Side-chain changes in a nanobody designed against a DUF982 protein

Our target is a DUF982 domain-containing protein from a Neorhizobium species: MDNPKVATVKVRLPGEGAYRELTSIVDLADALMKEWPFEGSSPARYRARVKCLDAMNGLCGPEDARTAFIAACREAGIDFVSGWSVCLKRRSEF

The starting nanobody, numbered sequentially along the chain like the target, is: QVQLVESGGGLVQAEGSLRLSCLVSGDTRVYFNVGWYRQAPGKQREFVARILLGRRIDYADSVRGRFTISKDNSKKTLYLQMGSLQPEDTAVYYCRLEVGDSYWGQGTQVTVSS

Backbone model:
């Protein structure tokens, strides 16, 4: 209730050598705040932030925020792994 | 419509204390991020403290243990209690709020004399 759970997403943020596991809305929000240095403006990142807030307020399901988060990763080229989604990796430049 | 009004800045002696306030007008729901940043003359604005999704509190390493962020939802006010102040804490302190877009206050000057 205070921090809804989500199906695991593993992300490798720029400058980090290992994947970190994200299993809750707060985990997704923390990742969205830390090291997204690629763009000053990102429509998918904006939406992911709003969806995390909506999920905390009960305005959408936690899976909606997770889906928006994955879209933000795809837009920014951030390497991620989801349980039943396959990220098409082309090349990691960072 | 969101507006941020900071107050509580001023001149204080080294090792002193000061409490900053940020009045947030608008919706009373939990915001994505509310926090404090600061900018010293000639430097980039830097993170000080935040409350993420109303749940997680983070501090910059330089202030951890000396500063305390808190929020009073009934007063729609974000606080920064600053203790053990040093001259290097001298800066303009800004309140920041995010929903999707970011909003900034006007800033309040904190000056710590030695």
């Amino acid at each position: 209730m205070d921090n809804p759970k989500v199906a695991t997403v593993k992300v490798r943020l720029p400058g980090e050598g290992a994947y970190r596991e994200l299993t809750s809305i707060v985990d997704l929000a923390d990742a969205l705040m830390k090291e997204w240095p690629f763009e000053g403006s990102s429509p998918a990142r904006y939406r992911a932030r709003v969806k995390c807030l909506d999920a905390m307020n009960g305005l959408c399901g936690p899976e909606d925020a997770r889906t928006a988060f994955i879209a933000a990763c795809r837009e920014a080229g951030i390497d991620f792994v989801s349980g039943w989604s396959v990220c098409l990796k082309r090349r990691s430049e960072f | 419509q969101v507006q941020l009004v900071e107050s509580g800045g001023g001149l204080v002696q080294a090792e002193g204390s000061l409490r900053l306030s940020c009045l947030v007008s608008g919706d009373t729901r939990v915001y994505f991020n509310v926090g404090w940043y600061r900018q010293a003359p000639g430097k980039q604005r830097e993170f000080v403290a935040r409350i993420l999704l109303g749940r997680r509190i983070d501090y910059a390493d330089s202030v951890r243990g000396r500063f305390t962020i808190s929020k009073d939802n009934s007063k729609k006010t974000l606080y920064l209690q600053m203790g053990s102040l040093q001259p290097e804490d001298t800066a303009v302190y800004y309140c920041r709020l995010e929903v999707g877009d970011s909003y900034w206050g006007q800033g309040t000057q904190v000056t710590v004399s030695s």

All the structures and effects we will discuss come from computation, with no experimental measurement behind them.

We begin with N33A in the binder's CDR1, and this variant scores above the starting design. Both the asparagine and the alanine rest against target M33. A methyl group plausibly suits that greasy neighbor better than an amide, which gives up water when buried. We keep A33, and this becomes the parent sequence, the best so far, on which the next variant is built.

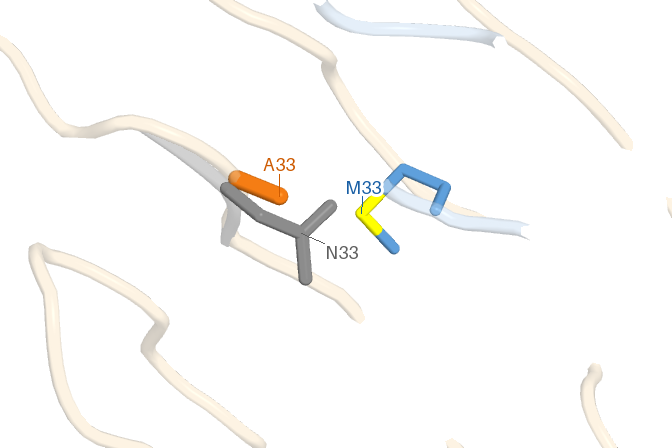
N33A beside target M33, with the old side chain in gray, the new one in orange and the target in blue. Throughout, dashed lines are the polar contacts of just the one model drawn; the description keeps to bonds found in a majority of the models.

With Y31W+L52Q+R55L, predicted affinity falls sharply. In the parent, Y31 only grazes target L53, but L52 lies against target A29, D30 and M33, and R55 hydrogen-bonds to the target backbone at M1 while touching M56. The variant has no reliable pose. A more polar residue at 52 or the loss of the arginine could be responsible, but we cannot separate them from the tryptophan.

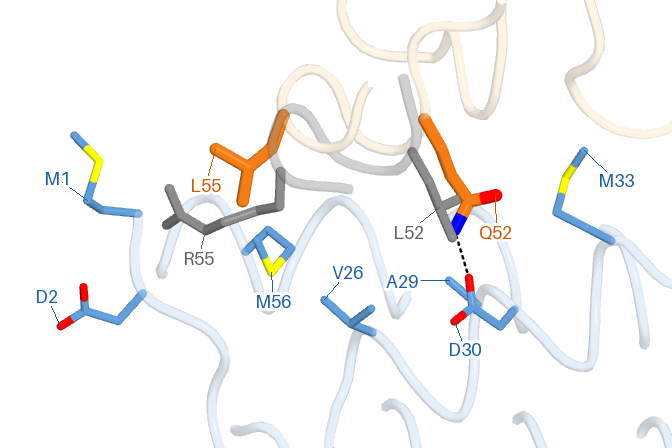
L52Q and R55L with target M1, D2, V26, A29, D30, M33 and M56.

Next comes F32L+V99Y, which is expected to be a stronger binder. The smaller leucine in CDR1 keeps target M33 and R49 and lets go of target A29 and L32. In CDR3, where valine hardly reached target R49, tyrosine lies against target V50 and L53. Binder D101 also meets target Y46, and binder S102 gains a hydrogen bond to R49. Covering that hydrophobic stretch of helix with a ring may help, though the credit belongs to the pair. Both go into the parent sequence.

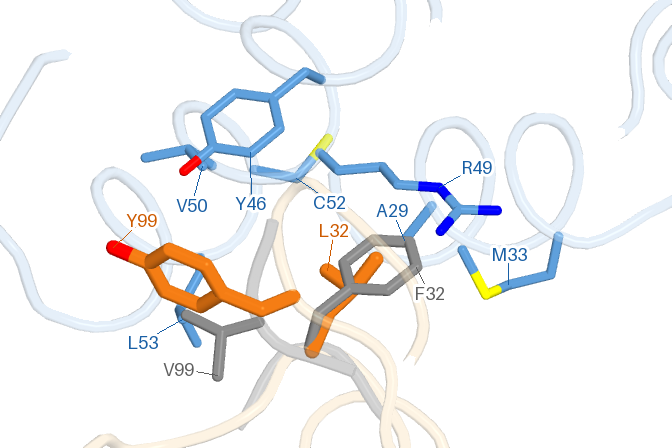
F32L and V99Y among target A29, M33, Y46, R49, V50, C52 and L53.

R55H+D58K+S102Q scores far below that parent. The shorter histidine keeps the hydrogen bond to the target backbone at M1, but loses the one at D2 and the contact with M56. At 58, an acid near target D30 becomes a base near target K34, trading one repulsion for another. Q102 no longer bonds to target R49, and binder Y99 and D101 lose packing. A new salt bridge from binder R50 to target D30 evidently does not compensate.

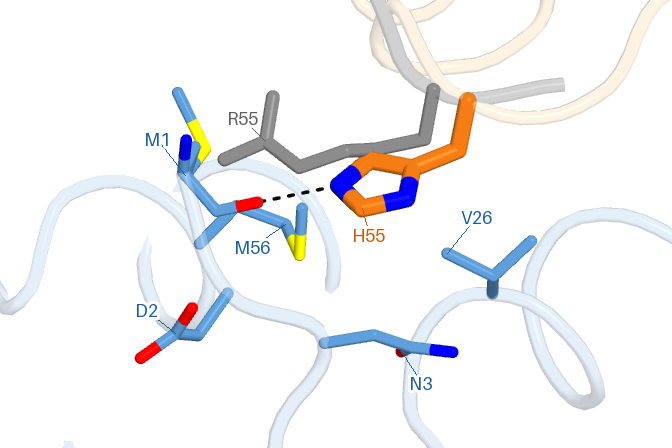
R55H near target M1, D2, N3, V26 and M56.

For R55V+E98Q, the predicted affinity drops a long way. Valine touches target M1, V26 and M56, but its side chain cannot make the arginine's hydrogen bonds. Q98 still lies on target M33 yet, being neutral, gives up the salt bridge to target R49. Binder S102 loses R49 too, and Y99 and D101 again lose packing, while R50 pairs with target D30. The missing polar contacts are a reasonable suspect, so we keep the parent.

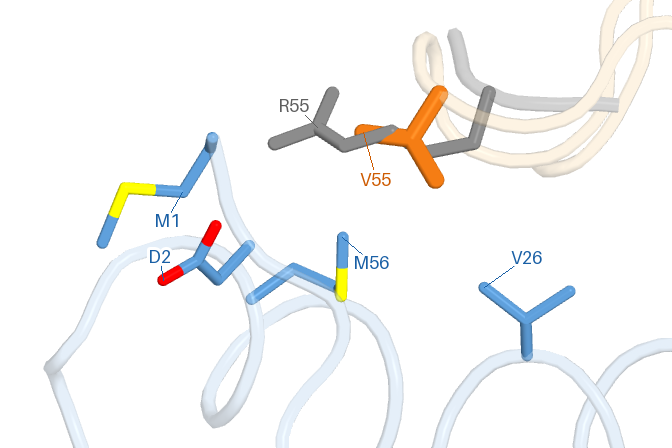
R55V with target M1, D2, V26 and M56.

E98D+Y99H+G100Y, all in CDR3, is expected to be a much weaker binder. Aspartate preserves the salt bridge to target R49 but, one carbon shorter, loses target M33. H99 merely brushes the target where tyrosine covered V50 and L53. The new Y100 does reach target Y46, V50 and L53, although binder D101 leaves Y46. Keeping the charge at 98 is not enough in this combination.

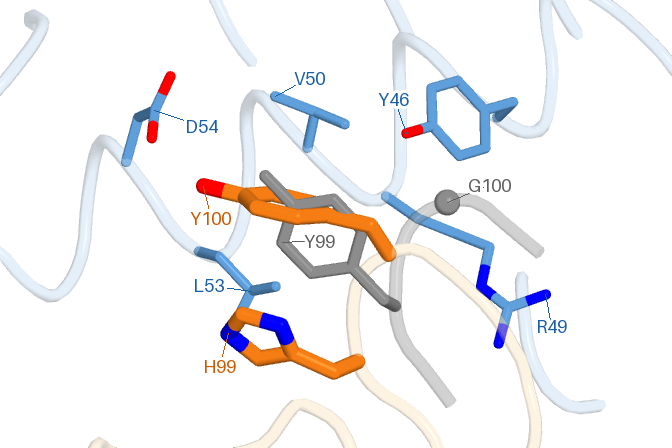
G100Y and Y99H with target Y46, R49, V50, L53 and D54.

V30I+G100R also scores well below the parent. Both original residues sit at the fringe, V30 near target L53 and N57, and G100 near target Y46, R49 and V50. An arginine there might be crowded or repelled by R49, but without a trustworthy model of the complex that remains a guess.

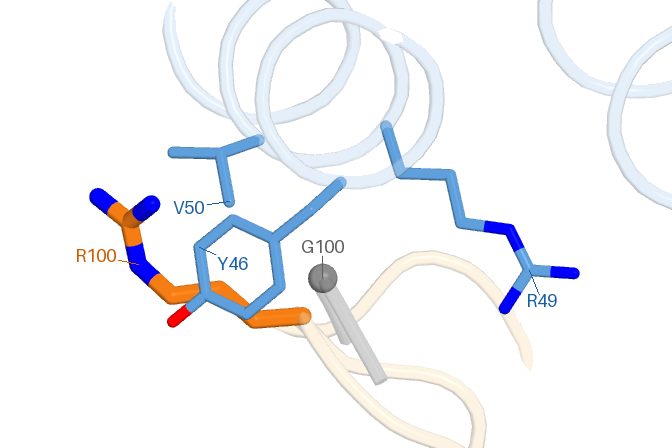
G100R near target Y46, R49 and V50, with the variant laid onto the earlier design's pose.

Now we take G100Y alone, and predicted affinity falls. The tyrosine itself looks comfortable, lying on target V50 and L53 and hydrogen-bonding to target D54. But binder Y99 loses target V50, binder L53 loses target L53, and binder R55 loses target M56. The ring seems to gain its contacts at the expense of others, and the parent stays as it is.

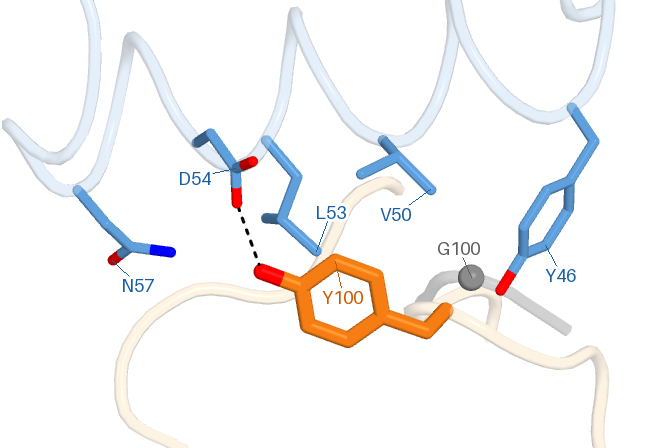
G100Y with target Y46, V50, L53, D54 and N57, the old binder laid onto the new pose.

G54S+I57P+G100Y scores above the parent. In CDR2, where G54 had no lasting contact, S54 hydrogen-bonds to target D30 through both backbone and side chain. Position 57 stays off the target, though proline may stiffen the loop. Y100 lies on target V50, L53 and D54 and hydrogen-bonds to D54 and N57. Binder V30 gains target M56, binder L32 gains target L53, and binder R50 bonds to the backbone of target M33, while binder L52 and L53 shed some packing. Since G100Y alone scores lower, we infer that one or both CDR2 substitutions make the difference, perhaps by reseating the binder. All three are carried forward.

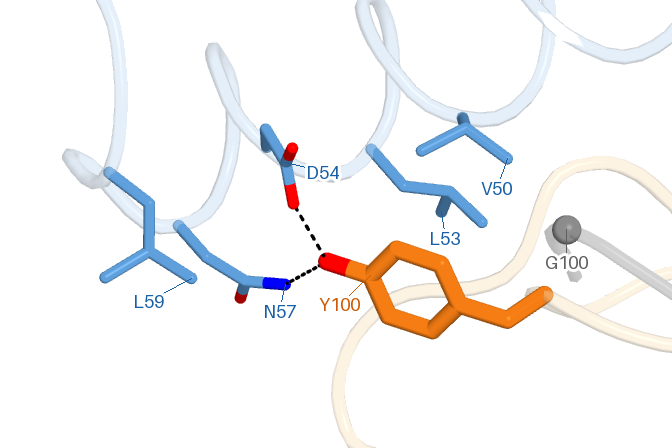
G100Y with target V50, L53, D54, N57 and L59, the old binder laid onto the new pose.

Back in CDR1, Y31W+L32M+A33G brings a steep fall in predicted affinity. W31 has no steady contact, where tyrosine had only a marginal one. M32 keeps the leucine's partners and adds target A29, while G33 has no methyl group to offer target M33. That gap, or a floppier loop, could be the cost, though no substitution is isolated.

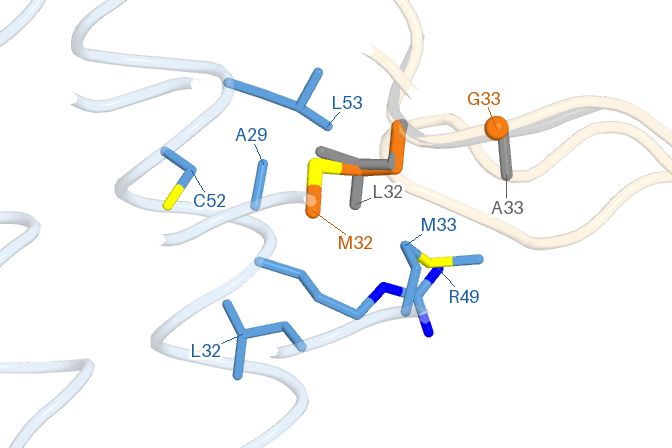
L32M and A33G with target A29, L32, M33, R49, C52 and L53.

L32I+Y100V+S102R is expected to bind far more weakly than the parent. No dependable pose emerges, so we can only consider what is replaced. Binder L32 was nestled among target M33, R49 and L53, and isoleucine branches differently. Valine cannot make Y100's hydrogen bonds to target D54 and N57. Arginine at 102 puts a positive charge where serine bonded to target R49.

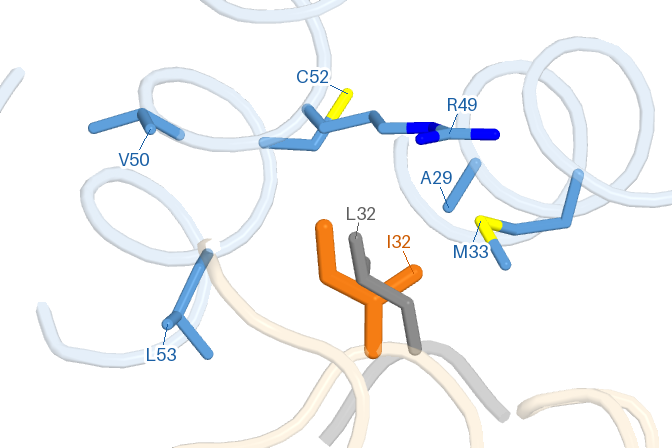
L32I with target A29, M33, R49, V50, C52 and L53.

The single substitution R56S in CDR2 scores below the parent. Neither residue holds a steady target contact here, although R56 formed a salt bridge with target D30 in the starting design. Binder A33 loses its touch on target M33, but the contacts do not really explain the result. We keep the arginine.

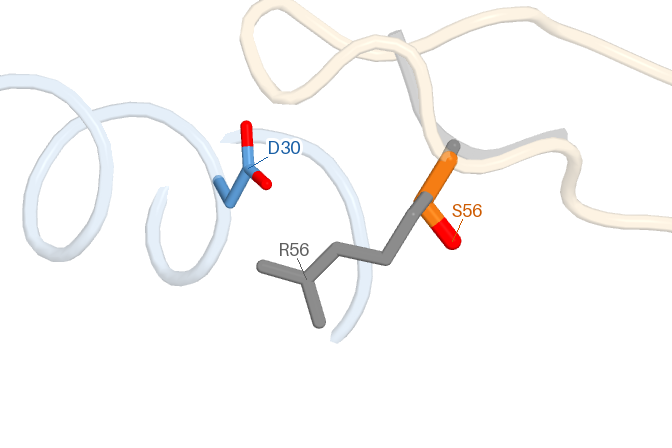
R56S and target D30.

With V34I, predicted affinity is essentially unchanged. Neither side chain at this CDR1 position engages the target, and the only new contact is between binder V30 and target M1. The extra carbon seems tolerated, and the parent keeps its valine.

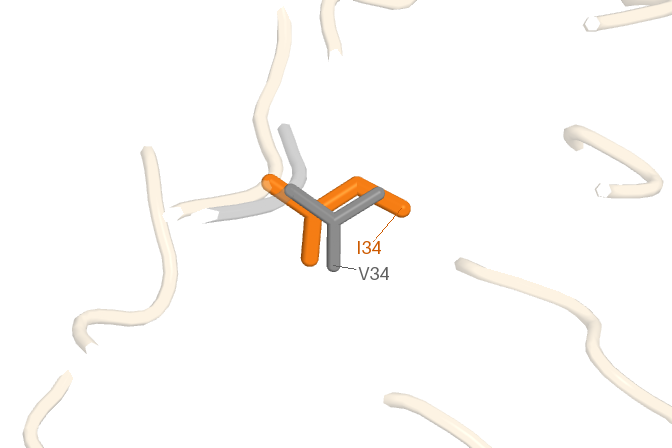
V34I, with no target residue close enough to be drawn.

L52W scores far below the parent. The leucine sits against target D30 and K34, and with tryptophan the complex cannot be modelled with confidence. The large ring may simply not fit against this helix.

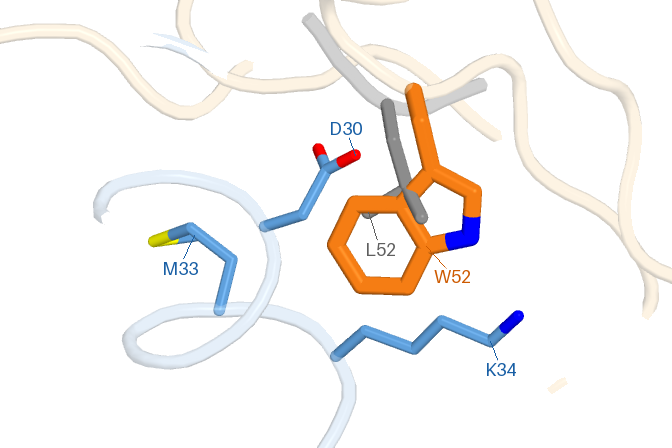
L52W with target D30, M33 and K34.

For L52D+E98Y+S102D, predicted affinity falls heavily. D52 forms a salt bridge with target K34 but also sits beside the like charge of target D30. Binder L53 and S54 lose their backbone hydrogen bonds to D30, and binder R50 loses its bond to target M33. Y98 still touches M33 but cannot pair with target R49, a role that D102 takes over. The new salt bridges apparently do not make up for the disturbance to CDR2 and the loss of E98.

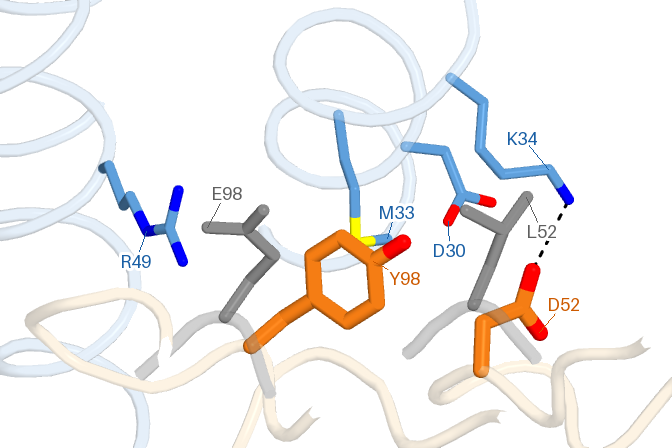
L52D and E98Y with target D30, M33, K34 and R49.

Y31F+Y100R is expected to be a considerably weaker binder. F31 loses a faint touch on target L53. R100 keeps target V50 and forms a salt bridge with target D54, but lacks the tyrosine's packing on L53 and D54 and its hydrogen bond to N57. This suggests that a hydroxyl-tipped ring suits the patch better than a charge, although the change at 31 may contribute.

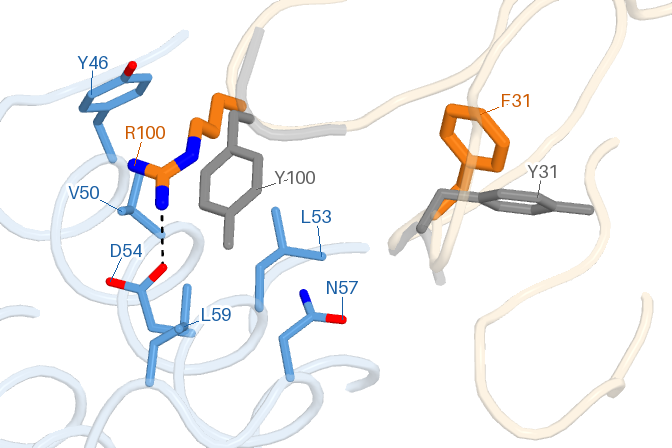
Y100R and Y31F with target Y46, V50, L53, D54, N57 and L59.

The best design overall therefore carries F32L+N33A+G54S+I57P+V99Y+G100Y. It scores far above the starting design, and its interface is predicted with confidence.

Its sequence is: QVQLVESGGGLVQAEGSLRLSCLVSGDTRVYLAVGWYRQAPGKQREFVARILLSRRPDYADSVRGRFTISKDNSKKTLYLQMGSLQPEDTAVYYCRLEYYDSYWGQGTQVTVSS

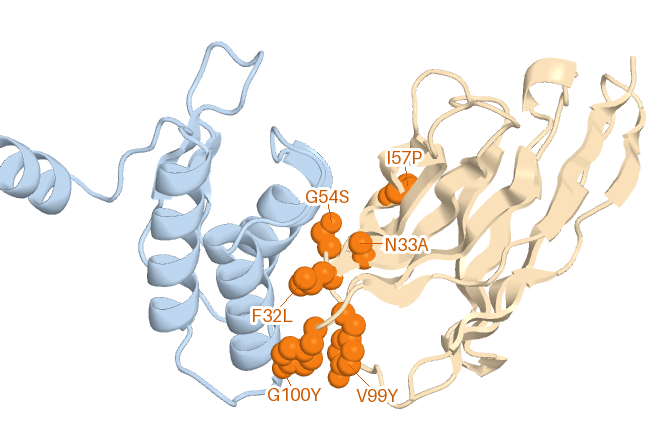
The final complex, with the target in pale blue, the binder in pale orange and the side chains that differ from the start as orange spheres.

So what does this target want from a binder? The predictions favor modest hydrophobic side chains against its helices: binder L32 and A33 on target M33, L52 beside target D30 and K34, and L53 on target V26, A29 and M56. They favor a small hydrogen-bond donor at 54 for target D30, and glutamate at 98, long enough to lie on target M33 while pairing with R49, with S102 bonding to the same arginine. Tyrosines at 99 and 100 cover the patch around target V50 and L53, with Y100 reaching D54 and N57, but Y100 is favored only in the company of S54 and P57.

The predictions argue against tryptophan at 52 and against trimming R56 to serine. Less directly, because these changes come in groups, they disfavor polar residues at 52, glycine at 33, arginine at 100, and replacing R55, E98 or S102. Above all, they favor judging a new contact together with whatever it displaces elsewhere in the interface.